# Designing an antibody Fv against a ribonuclease P protein

The target is the ribonuclease P protein component from Candidatus Pelagibacterales, or possibly one domain of it. The binding site spans strands, loops and helices, and mixes positively charged side chains with exposed aromatic rings.

Target sequence: MKIETLKSSKDFKRLKSGKFHRSHSFLLQGMENFNSKKPRVGYTVTKQNGNAVIRNRIKRRLKSAAQDVFNNIEDKKWDYVMIGKKNALIISFDKLKSEIEFAINKIHKS

Starting antibody Fv: VH: DVQLQESGPSLVKPSQTLSLTCSVTGDSDDDDAWSWIRKFPGNRLEYMGYVLGDGRTNYNPSLKSRISITRDTSKNQYYLDLNSVTTEDTATYYCANFDYGYWGQGTLVTVSA VL: DIVLTQSPATLSVTPGNSVSLSCRASQSVTFALHWYQQKSHESPRLLIKYASVRASGIPSRFSGSGSGTDFTLSINSVETEDFGMYFCQQEYNDPYTFGGGTKLEIK

This is the structural model for those sequences.
Amino acid sequence: MKIETLKSSKDFKRLKSGKFHRSHSFLLQGMENFNSKKPRVGYTVTKQNGNAVIRNRIKRRLKSAAQDVFNNIEDKKWDYVMIGKKNALIISFDKLKSEIEFAINKIHKS
Amino acid sequence: DVQLQESGPSLVKPSQTLSLTCSVTGDSDDDDAWSWIRKFPGNRLEYMGYVLGDGRTNYNPSLKSRISITRDTSKNQYYLDLNSVTTEDTATYYCANFDYGYWGQGTLVTVSA
Amino acid sequence: DIVLTQSPATLSVTPGNSVSLSCRASQSVTFALHWYQQKSHESPRLLIKYASVRASGIPSRFSGSGSGTDFTLSINSVETEDFGMYFCQQEYNDPYTFGGGTKLEIK
Repeated sequence: MKIETLKSSKDFKRLKSGKFHRSHSFLLQGMENFNSKKPRVGYTVTKQNGNAVIRNRIKRRLKSAAQDVFNNIEDKKWDYVMIGKKNALIISFDKLKSEIEFAINKIHKS
Repeated sequence: DVQLQESGPSLVKPSQTLSLTCSVTGDSDDDDAWSWIRKFPGNRLEYMGYVLGDGRTNYNPSLKSRISITRDTSKNQYYLDLNSVTTEDTATYYCANFDYGYWGQGTLVTVSA
Repeated sequence: DIVLTQSPATLSVTPGNSVSLSCRASQSVTFALHWYQQKSHESPRLLIKYASVRASGIPSRFSGSGSGTDFTLSINSVETEDFGMYFCQQEYNDPYTFGGGTKLEIK
């Protein structure tokens, strides 16, 4: 299943008022969106984490690690934003997936 | 390199608010979070909370009713306010960056009548 | 909250001998477990991050191992500058928590 992507700056700003969880590799934000049939996920990296090449590598790694995790919740009516940090390039792929799974569960239960 | 320095009173009376400042100097990746940690007599460390660059906070649930962590980006400072203190709040207070790679030197705060 | 239990509370050792310090988590923290040293009158110093990666400038006599719930800090051939407090810390989930510490002291 393909997870829909959040891309608008309006949606990114709206998610700042939602739930959040900070790990070493990213900040996860999320909120319910009952108008959606499936989860939508946006990815961003601030300029402080590197140039455009580095930031795109962080985003791609986060998307890859998150794909399996979000596929397991494909019937959730939530929007999410993942804000990547430099550590997302350094941490092992398995550790990154574990952090994402925990962060999602944390914000769902909060 | 980054340097952090705690400042504030060394003595606070019970029921008052403990207020501390963390000043950050040097080259920092300050899109991160900044934390307060305290060390009680007997060497027990307690995470108190952090503030994000945009002002959002996360607090230890044990302190949530009494704690406020804020920041002033123009001064490169962030602050701890702990309300309604008791003698059990006597500790050395540290500020640190989120991943605890940089810590301040710590400031001892004693709560007594 | 994730509770980290360190043992022993105090460890007496003659310089030159090797020691192992234990940290046990109340639930899995995967590899998100760090070790700090705090000498008298100093701020904590990061030794090991992610269970097993030495921080910059840390001597090779320090090593870490473990994952999930059980972690070990090993110091081969303890030197006199190694005496002090050792803390583990998890940053897997909020609130981040610390262990109670192990005091390493001269025998």

Every structure and every effect on binding here comes from computational prediction, not from measurement. Antibody residues carry H: for the heavy chain or L: for the light chain, while target residues have no prefix, so H24 is a target histidine. Numbering runs sequentially along each chain.

In the starting model, the heavy chain's binding loops (CDRs) cover F20, R22 and S23, and the light chain's reach H24, K95 and F102. Each round makes one or more swaps in the working design, the best one so far, and is compared with it.

1. What happens with H:F98L + L:N93T? The pair is predicted to impair binding severely. In CDR-H3, H:F98 rests against R22 and S23, while L:N93 in CDR-L3 only grazes F102 and K106. The variant cannot be placed reliably on the target. Losing the flat ring beside R22 is a plausible cause, but the two swaps cannot be separated.

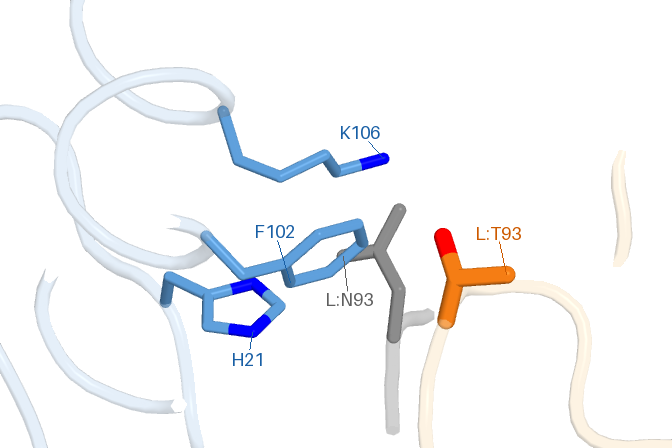
L:N93T near H21, F102 and K106, with the old side chain in gray, the new one in orange and target residues in blue. Here and below, any dashes link polar atoms that lie close in one sampled model; the text follows the consensus of the predictions, so the two can differ.

2. How does H:D99W fare in CDR-H3? It comes out behind in the prediction. The aspartate lies against H24, and with tryptophan no dependable binding arrangement emerges. The bulky double ring may be too large for this spot.

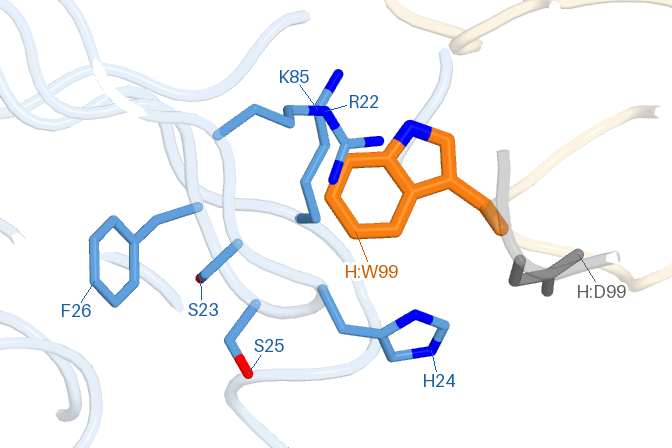
H:D99W laid onto the earlier design's pose, with R22, S23, H24, S25, F26 and K85.

3. What does L:D94L do in CDR-L3? It is predicted to impair binding. The aspartate makes only glancing contact with K106, and the leucine variant's position on the target is uncertain, so contacts explain little. A negative charge may suit this basic surface better than a greasy side chain does.

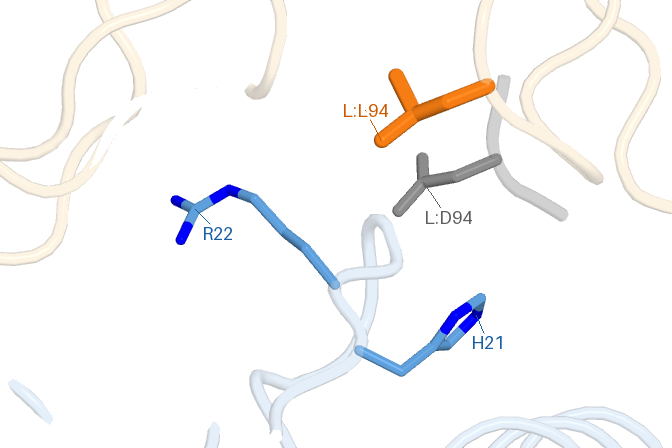
L:D94L shown with H21 and R22.

4. What about H:F98T on its own? This swap falls behind in the prediction and leaves no trustworthy model of the complex. Like leucine in round 1, threonine lacks the broad aromatic face that meets R22 and S23, which suggests that the ring helps seat the loop.

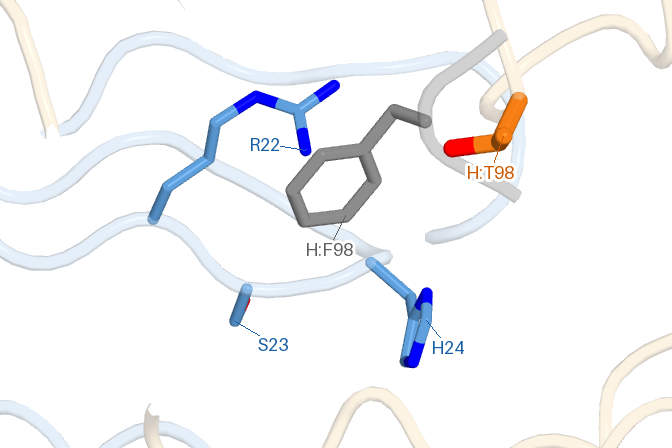
H:F98T beside R22, S23 and H24.

5. What follows from the framework swap L:K49Y? It is predicted to improve binding and joins the working design. The lysine has no lasting target contact, whereas tyrosine lies against H24 and N87 and hydrogen bonds to N87. Elsewhere, the H:D99 backbone gains a hydrogen bond to H24, L:F31 meets E99, and L:E91 forms a salt bridge with R22. A ring with a polar tip seems well matched to a histidine and an asparagine.

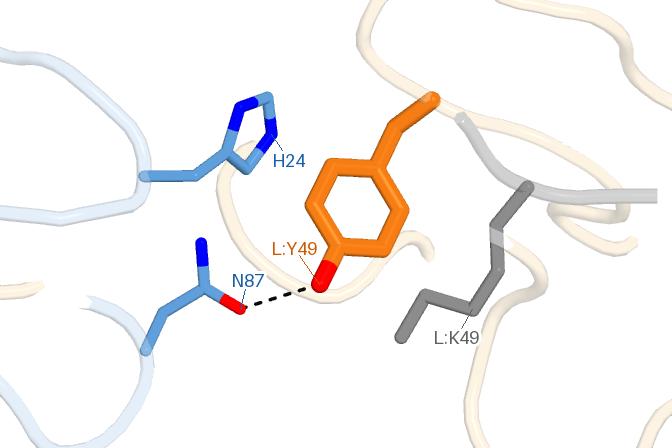
L:K49Y beside H24 and N87.

6. Where does L:E91G leave the design? Far behind in the prediction. The CDR-L3 glutamate pairs with R22, and the glycine variant finds no convincing fit. Charge need not be the reason: glycine also removes the side chain's bulk and may loosen the loop.

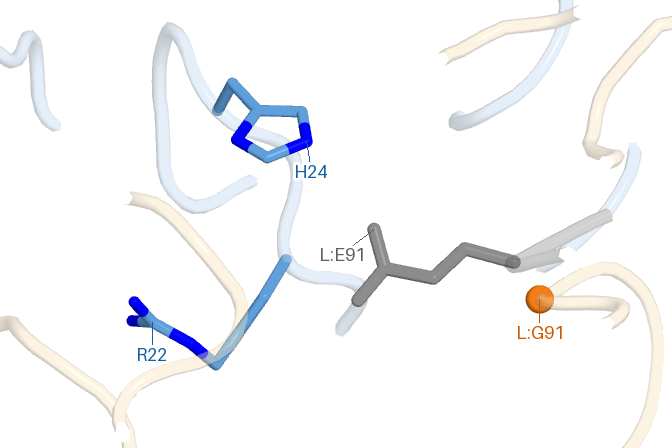
L:E91G with R22 and H24.

7. What is the effect of L:Y49T? Binding is predicted to be greatly impaired, and the complex can no longer be modelled with confidence. Threonine keeps a hydroxyl, but is probably too short to reproduce the tyrosine's contact with H24 or its hydrogen bond to N87.

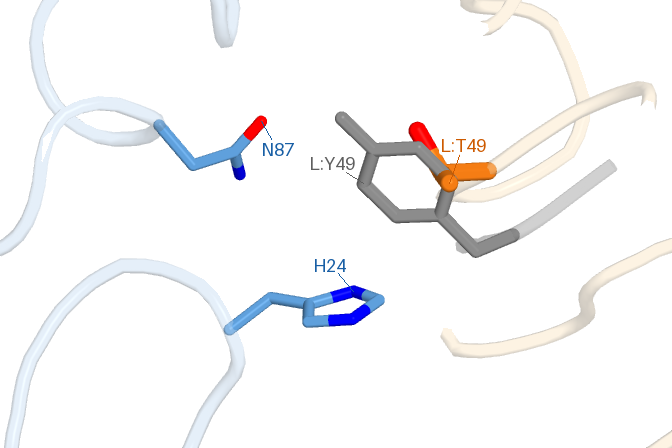
L:Y49T next to H24 and N87.

8. How do L:S52T + L:E91L + L:N93Y work together? They come out about level in the prediction and are not kept. L:T52 preserves the serine's hydrogen bond to K95, L:L91 trades the R22 salt bridge for faint contact with F102 and K106, and L:Y93 loses the asparagine's hydrogen bond to K106. The bridge from H:D99 to K85 also goes, but H:D32 picks up one with R22, perhaps compensating. In this combination, at least, L:91 can do without its charge.

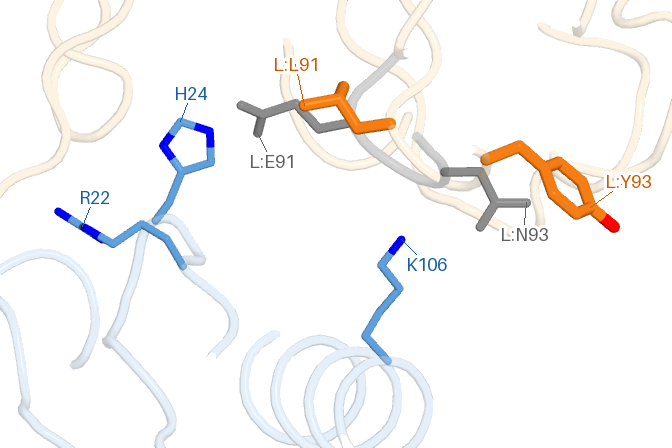
L:E91L + L:N93Y with R22, H24 and K106.

9. What comes of H:D31Y + H:A33E + H:T57S? The trio is predicted to impair binding sharply. Beforehand, the H:D31 backbone hydrogen bonds to K85, H:A33 sits against R22 and H:T57 brushes F20. Afterwards there is no reliable structure to inspect. Two larger side chains might crowd CDR-H1, though no single swap can be blamed.

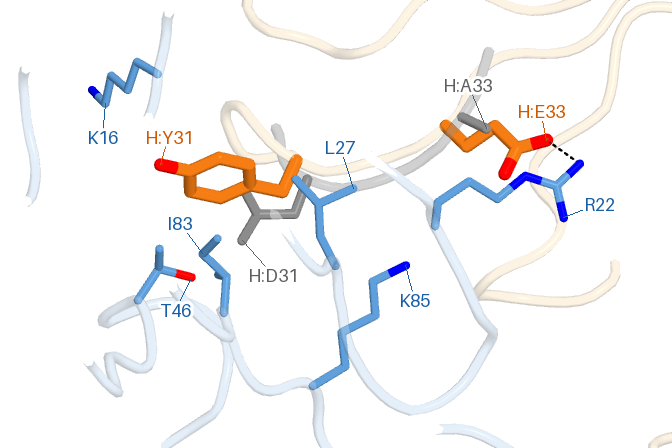
H:D31Y + H:A33E among K16, R22, L27, T46, I83 and K85.

10. And L:A32V + L:S52D? This pair comes out far ahead in the prediction, and both swaps enter the working design. Valine reaches F102, where alanine makes no steady contact, and aspartate turns the serine's hydrogen bond with K95 into a salt bridge. L:F31 also settles against F102, L:V53 meets K95, and L:Y96 hydrogen bonds to R22. A nonpolar group by a ring and an acid by a lysine both make chemical sense, but their shares of the gain are unknown.

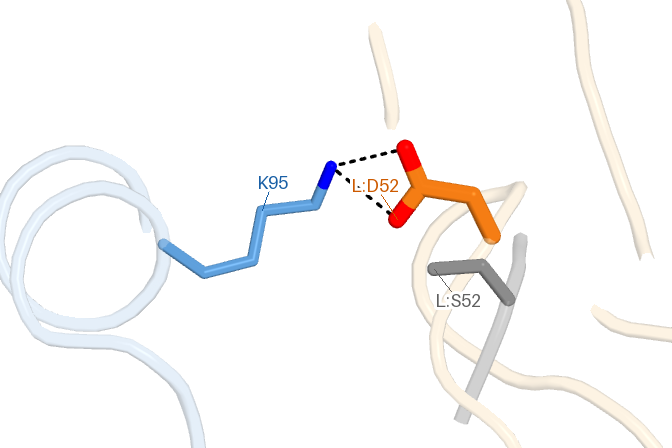
L:S52D beside K95.

11. What does L:F31Y + L:Y96F change? It is predicted to impair binding heavily. L:F31 lies against S98, E99 and F102. As tyrosine it leaves F102, contacts K95 and S98, and hydrogen bonds to the backbone of S98 and E99. Removing the L:Y96 hydroxyl costs its bond to R22, and H:Y50 loses touch with R22 as well. The new hydrogen bonds apparently do not repay the disruption, which could stem from either swap.

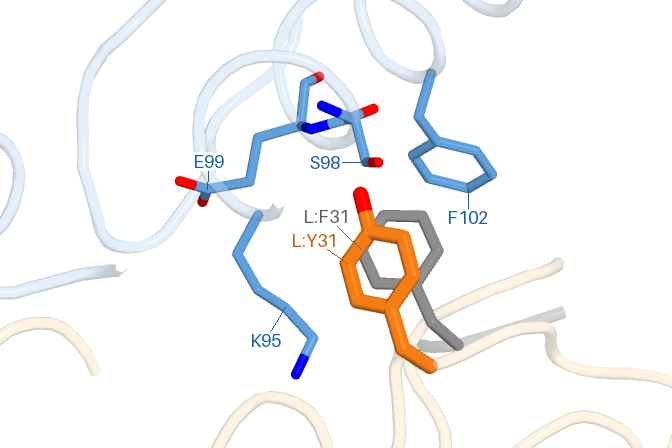
L:F31Y with K95, S98, E99 and F102.

12. How does H:Y100D + L:V32A + L:Y49K compare? It lands far behind in the prediction. H:Y100 skims N49, K85 and K86, and its replacement holds no steady contact. L:A32 no longer reaches F102, while L:K49 gives up H24 and only grazes N87. L:F31 also slips off F102. Undoing two earlier swaps is the likely cause, although this round cannot clear H:Y100D.

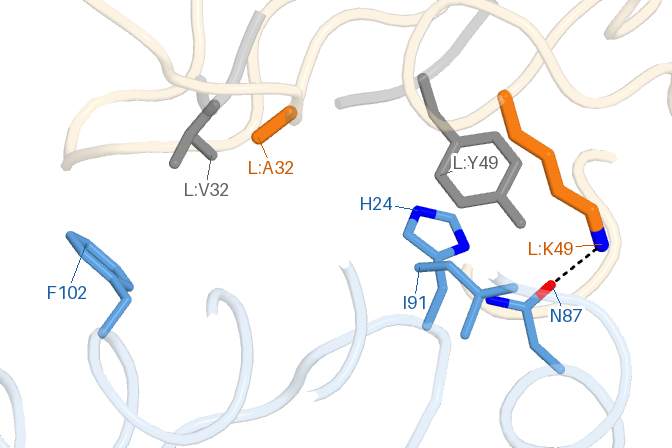
L:Y49K + L:V32A with H24, N87, I91 and F102.

13. What results from H:D31N + H:L52M + H:D99H? Together they are predicted to improve binding, and all three are carried forward. H:N31 keeps the contact with L27 but drops I83, and H:M52 stays on F20 while exchanging L27 for R22. H:H99 gives up the aspartate's salt bridges to R22 and K85, lying instead along R22, S23 and H24 with a hydrogen bond to the S23 backbone. Close fit may matter more than charge here, though the credit belongs to the set.

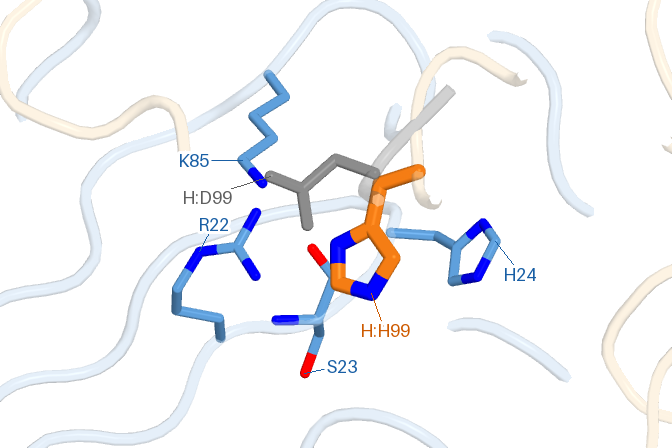
H:D99H with R22, S23, H24 and K85.

14. What do the aromatic swaps H:Y50W + L:Y50F do? They put the design far behind in the prediction. The heavy-chain ring shifts from R22 to F20. The light-chain ring, now lacking its hydroxyl, loses hydrogen bonds to E99 and the H24 backbone, along with its packing against I91 and K95. That lost network could explain the result, but the tryptophan may contribute too.

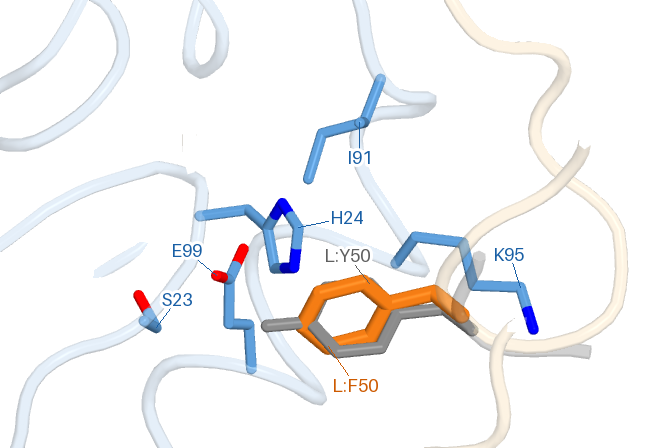
L:Y50F among S23, H24, I91, K95 and E99.

15. How does the design respond to H:S28Q? Predicted binding is essentially unchanged, and serine stays. Both residues hydrogen bond to Q48 through their backbone, which probably explains why the side chain matters little. An added hydrogen bond from H:D29 to N49 brings no clear benefit.

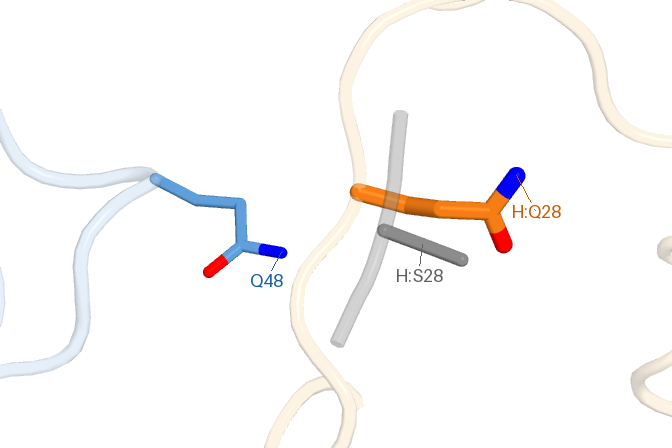
H:S28Q beside Q48.

16. What does H:Y100D do alone? It finishes roughly even in the prediction and is not adopted. Faint contacts with N49 and K85 give way to a salt bridge with K85, and H:H99 gains a hydrogen bond to R22. The cost of drawing charged groups out of water may offset these gains. The result also points to the light-chain swaps as the trouble in round 12.

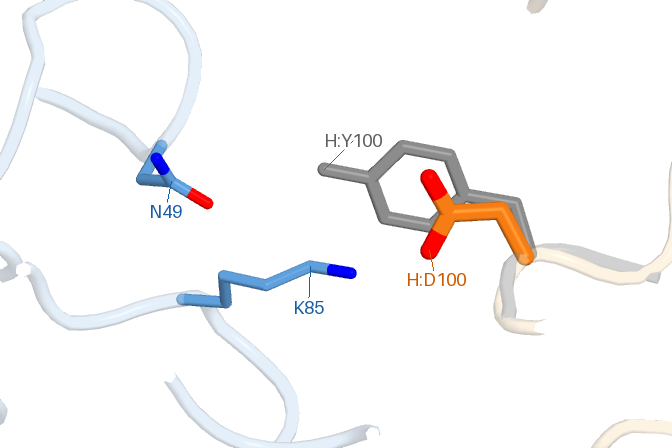
H:Y100D near N49 and K85.

17. Where does L:Y49D + L:Y50Q lead? It is predicted to impair binding substantially. The two tyrosines between them engage H24, N87, I91, K95 and E99. Aspartate merely brushes H24, glutamine only skims I91, K95 and E99, and H:H99 lets go of S23. Polar groups alone seem unable to replace this pair of rings.

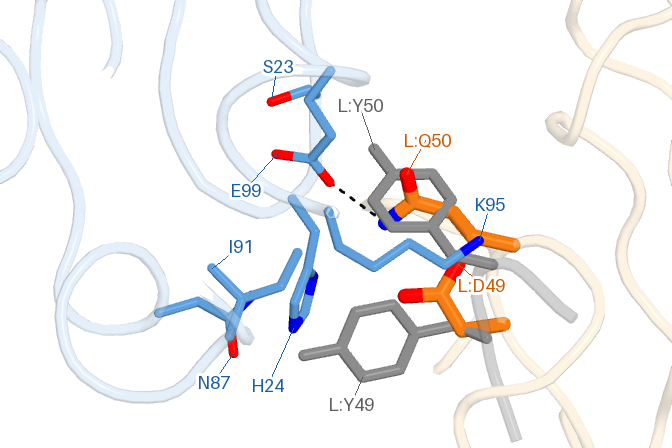
L:Y49D + L:Y50Q with S23, H24, N87, I91, K95 and E99.

18. How does H:R56T + L:V32A + L:V53L turn out? It comes out far behind in the prediction. The original residues rest on F20, F102 and K95, respectively, and the variant has no well-defined placement. Shortening the side chains that meet both phenylalanines may be responsible, but none of the swaps is isolated.

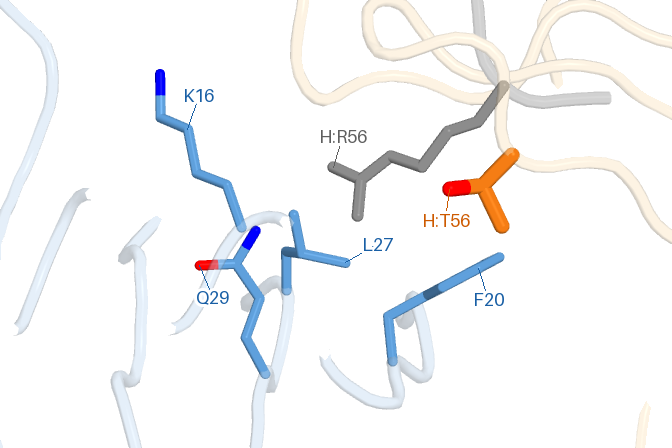
H:R56T with K16, F20, L27 and Q29.

The best design overall is the one from round 13, which comes out far ahead of the start in the prediction and has a confidently modelled interface. It carries H:D31N + H:L52M + H:D99H + L:A32V + L:K49Y + L:S52D.

Final sequence: VH: DVQLQESGPSLVKPSQTLSLTCSVTGDSDDNDAWSWIRKFPGNRLEYMGYVMGDGRTNYNPSLKSRISITRDTSKNQYYLDLNSVTTEDTATYYCANFHYGYWGQGTLVTVSA VL: DIVLTQSPATLSVTPGNSVSLSCRASQSVTFVLHWYQQKSHESPRLLIYYADVRASGIPSRFSGSGSGTDFTLSINSVETEDFGMYFCQQEYNDPYTFGGGTKLEIK

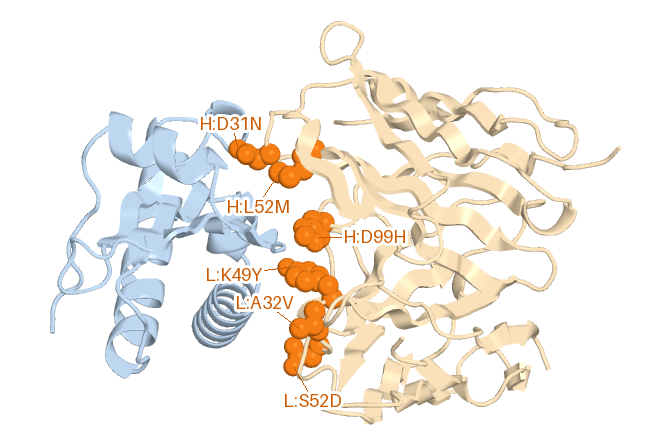
The whole final complex, with the target in pale blue, the binder in pale orange and side chains that differ from the start as orange spheres.

So what does this target want from a binder? Around H24, the predictions favor rings that can also hydrogen bond: tyrosines at L:49 and L:50, and histidine at H:99. Of these, L:Y49 has the cleanest support, from single swaps. At F102 they favor hydrophobic packing from L:F31, L:V32 and L:Y92, and at K95 an acid at L:52 with L:V53 alongside. On the heavy chain, H:M52 and H:R56 cover F20, while H:A33, H:Y50 and H:M52 meet R22. Most of these preferences rest on combined swaps or modelled contacts, so they are less certain individually.

The predictions argue against threonine at L:49, glycine at L:91, leucine at L:94, tryptophan at H:99 and removing the ring at H:98. They also give little reason to chase every possible salt bridge on this basic surface, since adding one at H:100 makes no clear difference. What they favor most is close packing around R22, H24 and F102, supported by well-placed polar groups.